The target is a HlyU family transcriptional regulator from Neptunomonas, and the sequence used here may be a single domain of it. The site combines a helix near the N-terminus, a patch of strands with an adjoining loop, and the C-terminal end of the chain.

Target sequence: MSIINILTSLFSTKESREKNYQTEQYKGYVITAQPLSENGQYRINGTVTKDELSHNFIRADQFPSEALCQQETFRKAKLLIDQQGDSLFN

Starting binder, a nanobody (VHH) of 118 residues: EVQLVESGGGVVQPGGSLRLSCAASGFTISNRIMYWYRQAAGIERELIATIISERLKEYVDSVKGRFTISRDNSENTMYLQMNSLRAEDTGLYYCARRKGIGTDEMYWGQGTLVTVSS

Structure prediction before any mutation:
């Protein structure tokens, strides 16, 4: 089963709010943005996958909107990929 | 050598619970996408749960809300907590890992039998 099929079926799950997570492909990695709703704000949370390997990251940063948090989650993920590449999965 | 060993199956009544274990050896489970499949008699194996990361898990609709996939990285073991079991959950349960990049080939365990009957 490919990672794309896995991510597609996640969008059909009934998470607490029936959320559809946004994904982006970057340099052969797939980034899934999963903003965490906390006290009326959103915390950076995301997952980077490649070749059946995965790395979850959470940051202290909080944002007033889900869309802004999503954008920042993608940006942080791209920085991690640029800095660490496959070392993310160590 | 990659090995997967399932355990925890048994006979339970409808509405009961079981926790299945998948002990992994030959690789580290914590950074790898892992799968649970099940197989009823006369039917092909079906994927029922996937753990992609600690905060990213996937379930088929038939088990959503009843089954929970998890892992204990210190024991290199994956789990499937099965609650509110039904007769249609009867089958042989397998954990699995993909063998490599760009392939559909899987490492499979031997399976553990779950029988839900009154």
């Amino acid at each position: 089963m490919s990672i794309i099929n896995i991510l597609t079926s996640l969008f059909s799950t009934k998470e607490s709010r029936e959320k559809n997570y946004q994904t982006e492909q970057y340099k052969g990695y797939v980034i899934t943005a999963q903003p965490l709703s906390e006290n009326g704000q959103y915390r950076i949370n995301g997952t980077v996958t490649k070749d059946e390997l995965s790395h979850n990251f959470i940051r202290a940063d909080q944002f007033p909107s889900e869309a802004l948090c999503q954008q920042e989650t993608f940006r942080k993920a791209k920085l991690l990929i640029d800095q660490q590449g496959d070392s993310l999965f160590n | 050598e990659v090995q997967l060993v399932e355990s925890g199956g048994g006979v339970v009544q409808p509405g009961g619970s079981l926790r299945l274990s998948c002990a992994a050896s030959g690789f580290t489970i914590s950074n790898r996408i892992m799968y649970w499949y099940r197989q009823a008699a006369g039917i092909e194996r079906e994927l029922i749960a996937t753990i992609i990361s600690e905060r990213l898990k996937e379930y088929v609709d038939s088990v959503k809300g009843r089954f929970t996939i998890s892992r204990d990285n210190s024991e290199n073991t994956m789990y499937l907590q099965m609650n509110s079991l039904r007769a249609e959950d009867t089958g042989l349960y397998y954990c699995a890992r993909r063998k490599g990049i760009g392939t559909d080939e899987m490492y499979w365990g031997q399976g553990t039998l779950v029988t839900v009957s009154s």

Residues are numbered sequentially along each chain, with no antibody scheme. All structures here are predicted, and each outcome rests on a computed score for the interface, not on a measurement.

At the start, the binder's CDR1 forms backbone hydrogen bonds with target Glu52 and Ser54. CDR2 reaches across the target's strands to Ile6, Ser9 and Leu10 in its helix, while CDR3 meets its loop at Asp51 and Glu52. Each mutant is made from the running best, initially this starting design, and compared with it.

The first mutant, R32V in CDR1, is a far poorer predicted binder. The binder's Arg32 lies against target Leu53, and with valine the complex has no reliable arrangement. The long aliphatic stem of arginine may reach a leucine surface that a short, branched side chain cannot.

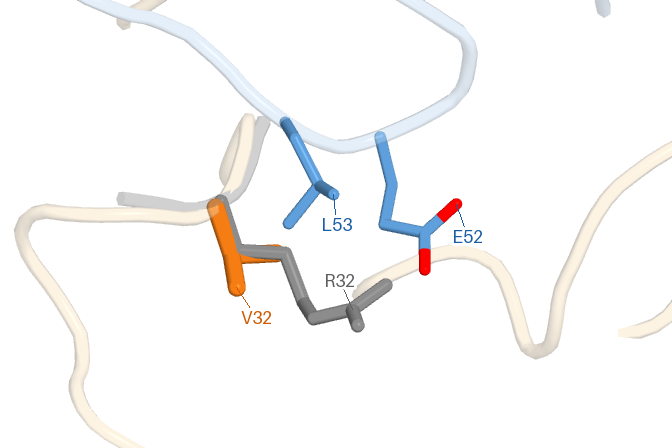
R32V near target Glu52 and Leu53, with the old side chain in gray, the new one in orange and target residues in blue. Here and below, any dashes link polar atoms that lie close in one sampled model; the text counts only contacts that most of the models share.

I52N, in CDR2, scores far below the running best. The binder's Ile52 rests on Ile6 and Leu10 of the target helix, and its backbone hydrogen-bonds to target Ser54. The mutant cannot be placed with confidence, plausibly because a polar amide makes a poor partner for those hydrocarbon side chains.

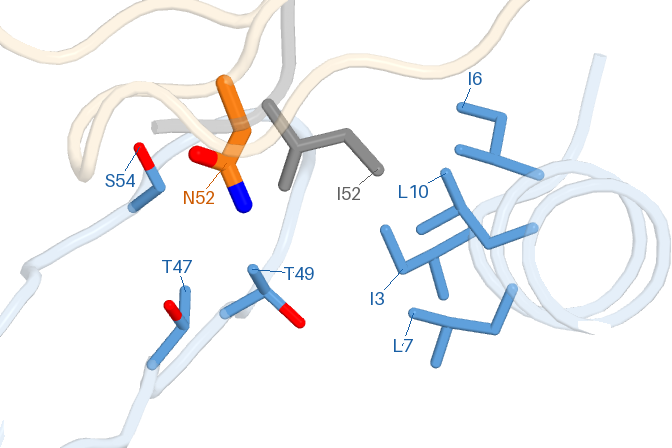
I52N laid onto the earlier design's pose, with target Ile6, Leu10 and Ser54.

With I52T, the modelled interaction gets weaker. Threonine keeps the branched shape of isoleucine but is shorter and carries a hydroxyl, so it probably offers less nonpolar surface to target Ile6 and Leu10. Its own contacts are too uncertain to describe.

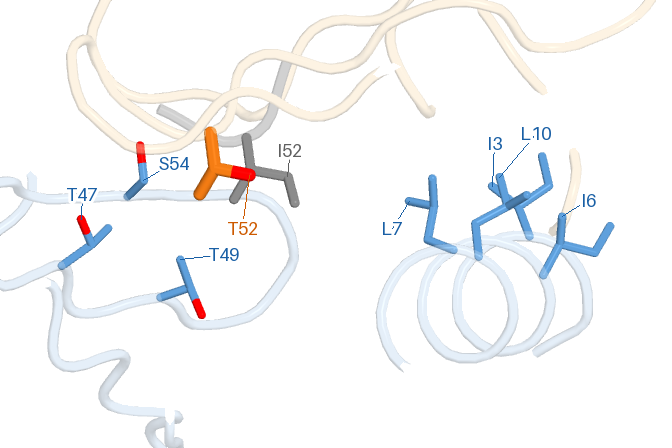
I52T among target Ile3, Ile6, Leu7 and Leu10.

The CDR3 edit R98Y comes out behind in the prediction. The binder's Arg98 lies along target Glu52 and forms a salt bridge with it. Tyrosine supplies bulk without a positive charge, which likely explains the decline, although the mutant yields no dependable pose to inspect.

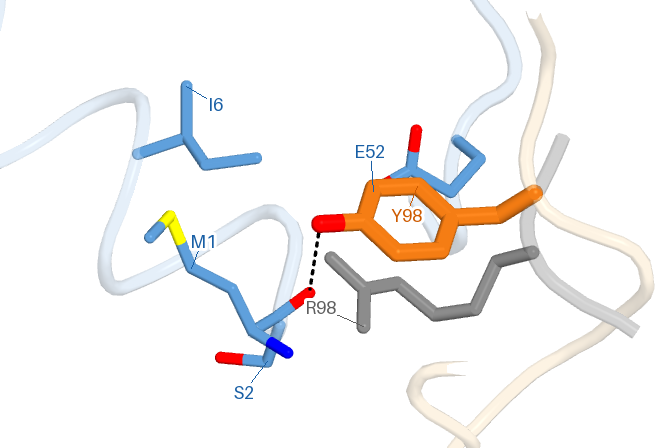
R98Y with target Met1, Ser2, Ile6 and Glu52.

S53G, in CDR2, is inferior by the score. The binder's Ser53 hydrogen-bonds to Thr47 on a target strand, whereas the glycine mutant has no clear docking position. Removing the hydroxyl and making the backbone more flexible could both contribute.

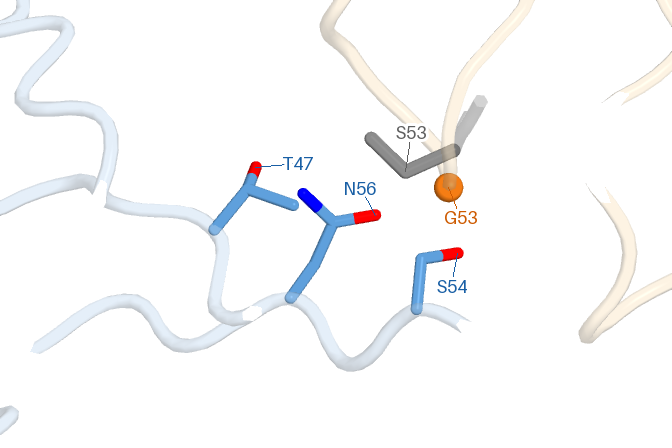
S53G beside target Thr47, Ser54 and Asn56.

I52M makes the modelled interaction much weaker. Methionine is hydrophobic, yet the packing against target Ile6 and Leu10 gives way to an uncertain complex. Nonpolar character alone seems insufficient here, and a long, flexible chain may fit the helix less well than compact isoleucine.

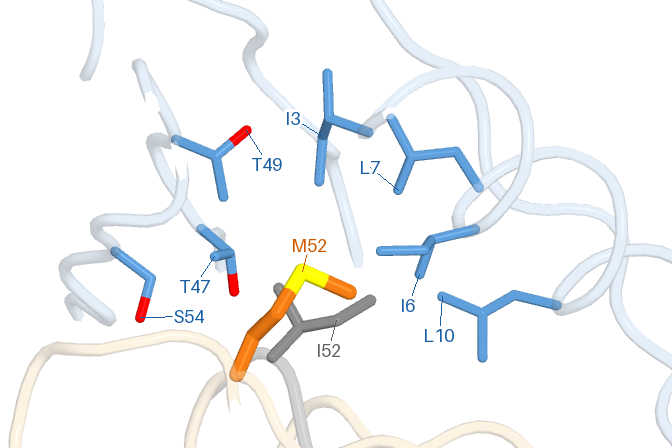
I52M superimposed on the earlier design's pose, near target Ile6, Leu10 and Thr49.

N31P, in CDR1, scores about level with the running best and is not carried forward. The binder's Asn31 makes a backbone-to-backbone hydrogen bond with target Ser54 and also bonds to the backbone of target Phe89. Proline keeps the first, gives up the second and leans on target Leu53, while binder Arg55 loses touch with target Ile58. The gains and losses appear to cancel.

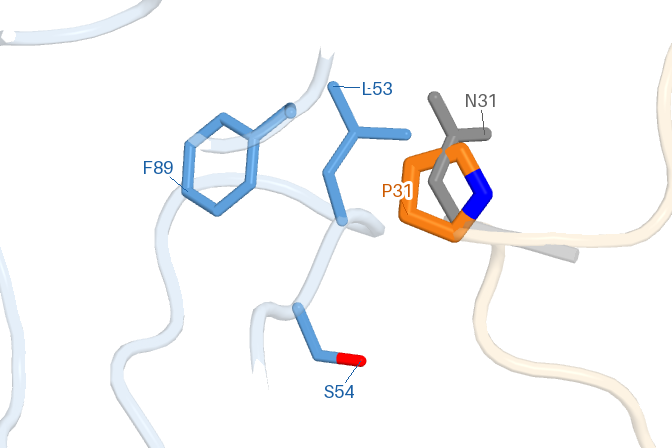
N31P with target Leu53, Ser54 and Phe89.

The I52L mutant is a poorer predicted binder. Leucine matches isoleucine in size but branches one carbon farther out, and no trustworthy pose results. Together with the asparagine, threonine and methionine mutants, this suggests that target Ile6 and Leu10 favor both the shape and the hydrophobicity of isoleucine in the starting arrangement.

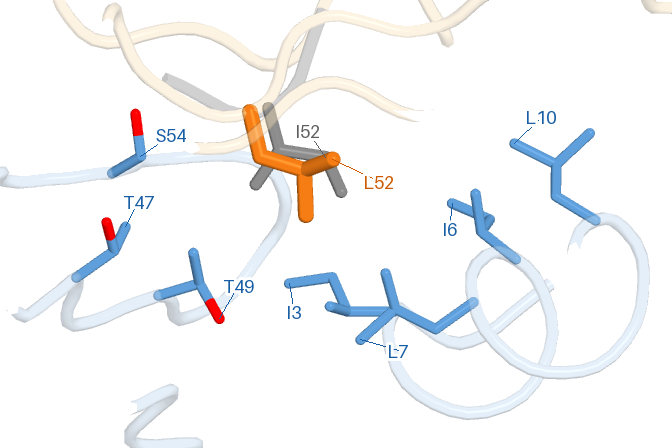
I52L near target Ile6, Leu7, Leu10 and Ser54.

S53L comes out far behind in the prediction. Leucine cannot reproduce the serine's hydrogen bond to target Thr47, and the binder's position becomes doubtful. Since glycine also lacks the hydroxyl but costs less, crowding against the target's strands is a likely extra penalty.

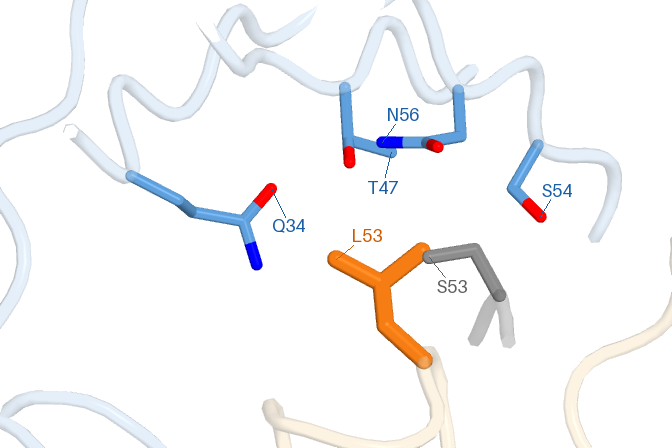
S53L with target Gln34, Thr47, Ser54 and Asn56.

N31H is a better predicted binder and becomes the running best. Like asparagine, histidine pairs its backbone with target Ser54. It replaces the hydrogen bond to target Phe89 with packing against that residue, and adds hydrogen bonds to the backbones of target Ser54 and Asn90. Elsewhere, binder Ser53 settles against target Thr47, and binder Arg55 against target Asn45. A ring that can both pack and hydrogen-bond seems well suited to this mix of aromatic surface and exposed backbone.

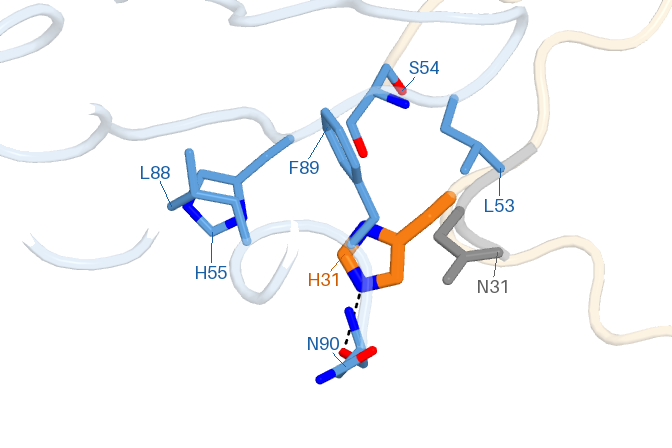
N31H among target Ser54, His55, Phe89 and Asn90.

Adding R55S in CDR2 makes the modelled interaction stronger, so the running best now carries N31H and R55S. The binder's Arg55 lies across target Asn45, Asn56 and Ile58, with a backbone hydrogen bond to target Gln34. Serine retains that bond and exchanges the packing for side-chain hydrogen bonds to target Gln34 and Asn56. A small hydroxyl probably suits this cluster of amides, though the binder also shifts on the target, so the gain may not be purely local.

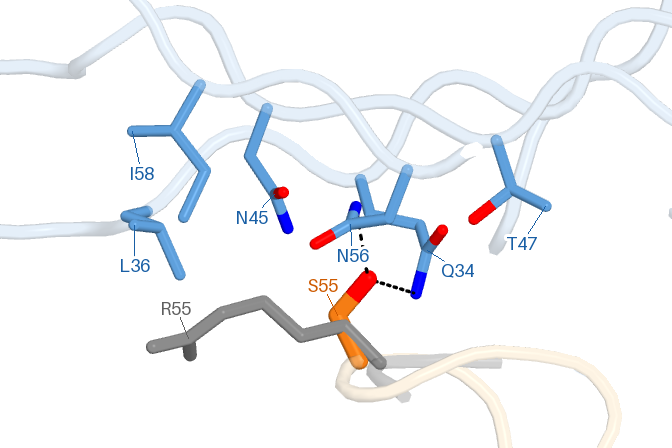
R55S with target Gln34, Asn45, Asn56 and Ile58.

H31L is far inferior by the score. In the running best, the binder's His31 holds its backbone bond with target Ser54 and rests on target Phe89, but with leucine the placement is unreliable. Leucine could in principle pack against phenylalanine, so its branched shape or lack of polarity may be the difficulty.

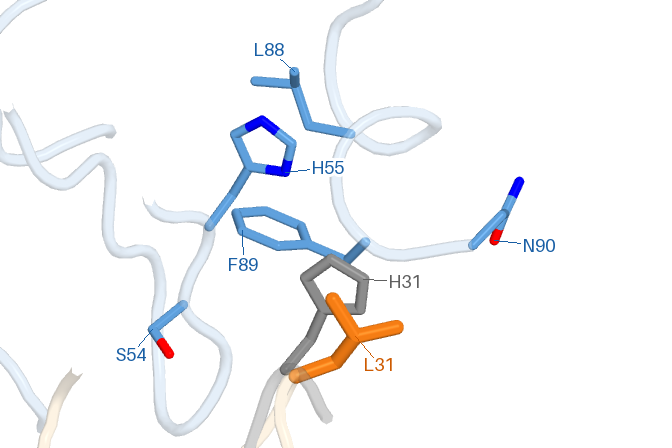
H31L near target Ser54, Leu88, Phe89 and Asn90.

The S53R mutant scores far below the running best. The binder's Ser53 now both touches and hydrogen-bonds to target Thr47, and arginine leaves no well-defined complex. Arginine can donate hydrogen bonds, so the result points, as with leucine, to limited room at this position.

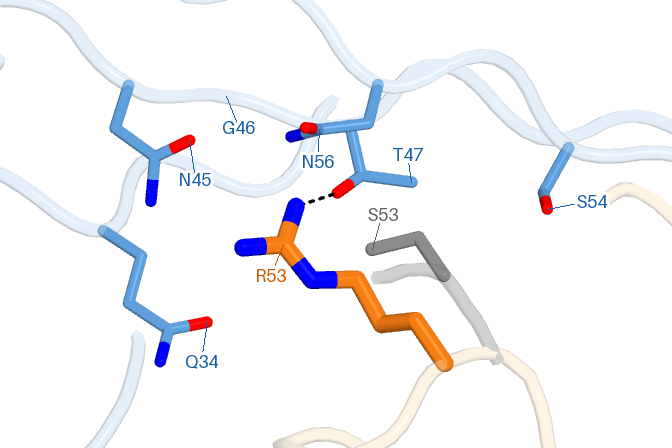
S53R among target Gln34, Asn45, Thr47 and Asn56.

I101P, in CDR3, comes out ahead in the prediction and joins N31H and R55S in the running best. Isoleucine and proline both sit against target Asp51, so the contacts do not explain the gain. The binder's pose changes, and proline's restricted backbone may help to hold the loop in a favorable shape.

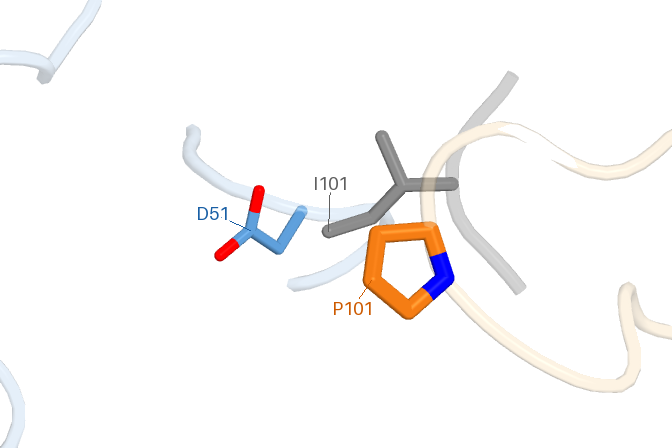
I101P beside target Asp51.

With I33N in CDR1, the modelled interaction gets much weaker. Asparagine preserves both the backbone hydrogen bonding and the packing that binder Ile33 has with target Glu52, so those contacts cannot account for the loss. The binder does move, perhaps because the hydrophobic bulk of isoleucine helps to seat it.

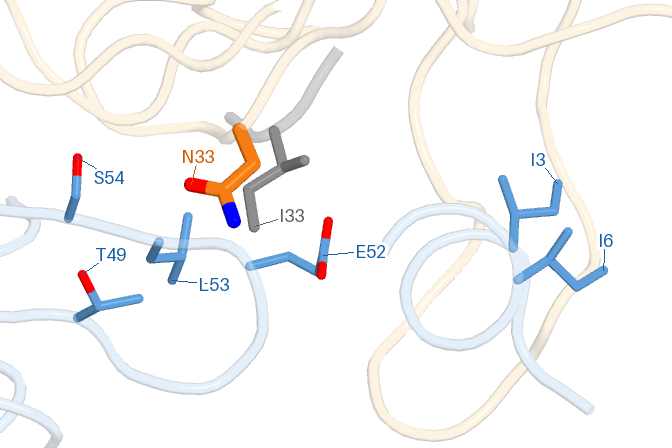
I33N with target Ile3, Ile6, Thr49 and Glu52.

I33T is a far poorer predicted binder than the running best. Threonine keeps isoleucine's contacts with target Glu52 and adds a hydrogen bond to its backbone, while the pose shifts and binder Tyr35 gains packing against the same glutamate. Added contacts thus need not mean a better prediction. As with asparagine, the likely cost lies in replacing a hydrophobic side chain with a smaller polar one.

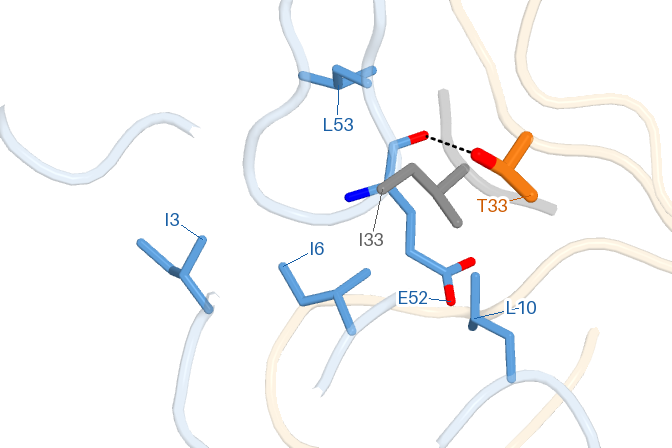
I33T near target Ile3, Ile6, Leu10 and Glu52.

H31M comes out behind in the prediction. Methionine maintains the backbone pairing with target Ser54 and the contact with target Phe89, but lacks histidine's additional hydrogen bonds to the backbones of target Ser54 and Asn90. Those polar contacts are probably part of histidine's advantage.

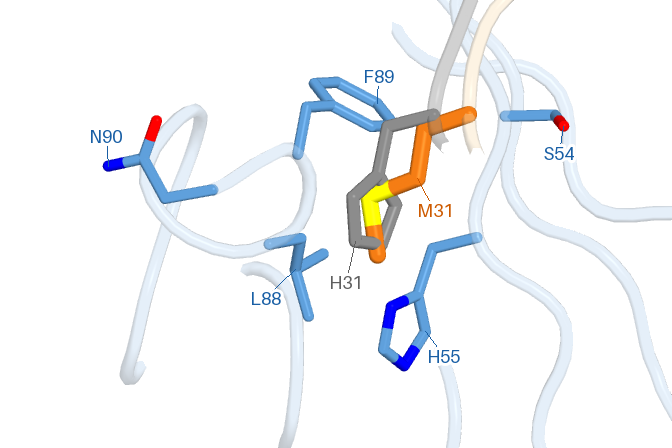
H31M with target Ser54, His55, Phe89 and Asn90.

The best design overall carries N31H, R55S and I101P. It is a far better predicted binder than the start, and its interface is modelled with moderate confidence.

Final sequence: EVQLVESGGGVVQPGGSLRLSCAASGFTISHRIMYWYRQAAGIERELIATIISESLKEYVDSVKGRFTISRDNSENTMYLQMNSLRAEDTGLYYCARRKGPGTDEMYWGQGTLVTVSS

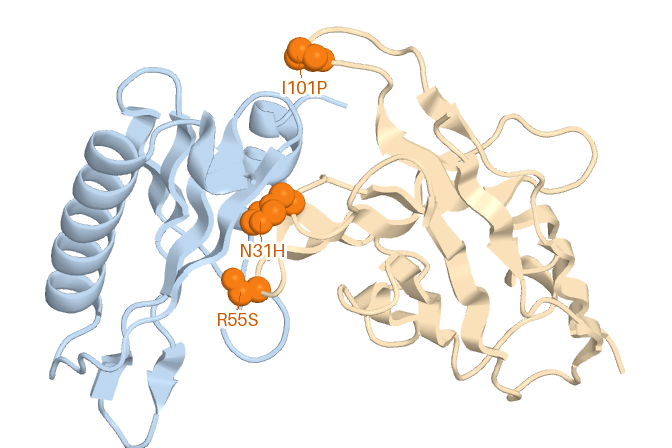
The whole final complex, with the target in pale blue, the binder in pale orange and the side chains that differ from the start as orange spheres.

The predictions favor a binder whose CDR1 backbone pairs with target Glu52 and Ser54. On the binder, position 31 does best with histidine, which offers both packing and hydrogen bonds; proline only matches asparagine, and leucine and methionine fall behind histidine. Position 32 prefers long arginine to valine, and position 33 strongly prefers isoleucine to small polar residues. In CDR3, the favored residues are a positively charged Arg98 opposite target Glu52 and Pro101 beside target Asp51.

In CDR2, the predictions favor small hydroxyl side chains facing the target's strands: binder Ser53 for target Thr47, and binder Ser55 for target Gln34, Asn45 and Asn56. Binder Ile52 outperforms every replacement tried, although those comparisons come from the starting pose, and the final model retains only its backbone bond to target Ser54. The final interface also pairs binder Tyr35 with target Glu52, binder Leu56 with target Tyr21, Thr32, Gln34 and Thr47, binder Glu58 with target Ser9, and the binder's framework Lys64 with target Glu18 in a salt bridge, but no mutant tests these positions. By the predictions, the main changes to avoid in the binder are bulky residues or glycine at 53, polar residues at 33, departures from isoleucine at 52, and loss of the arginines at 32 and 98.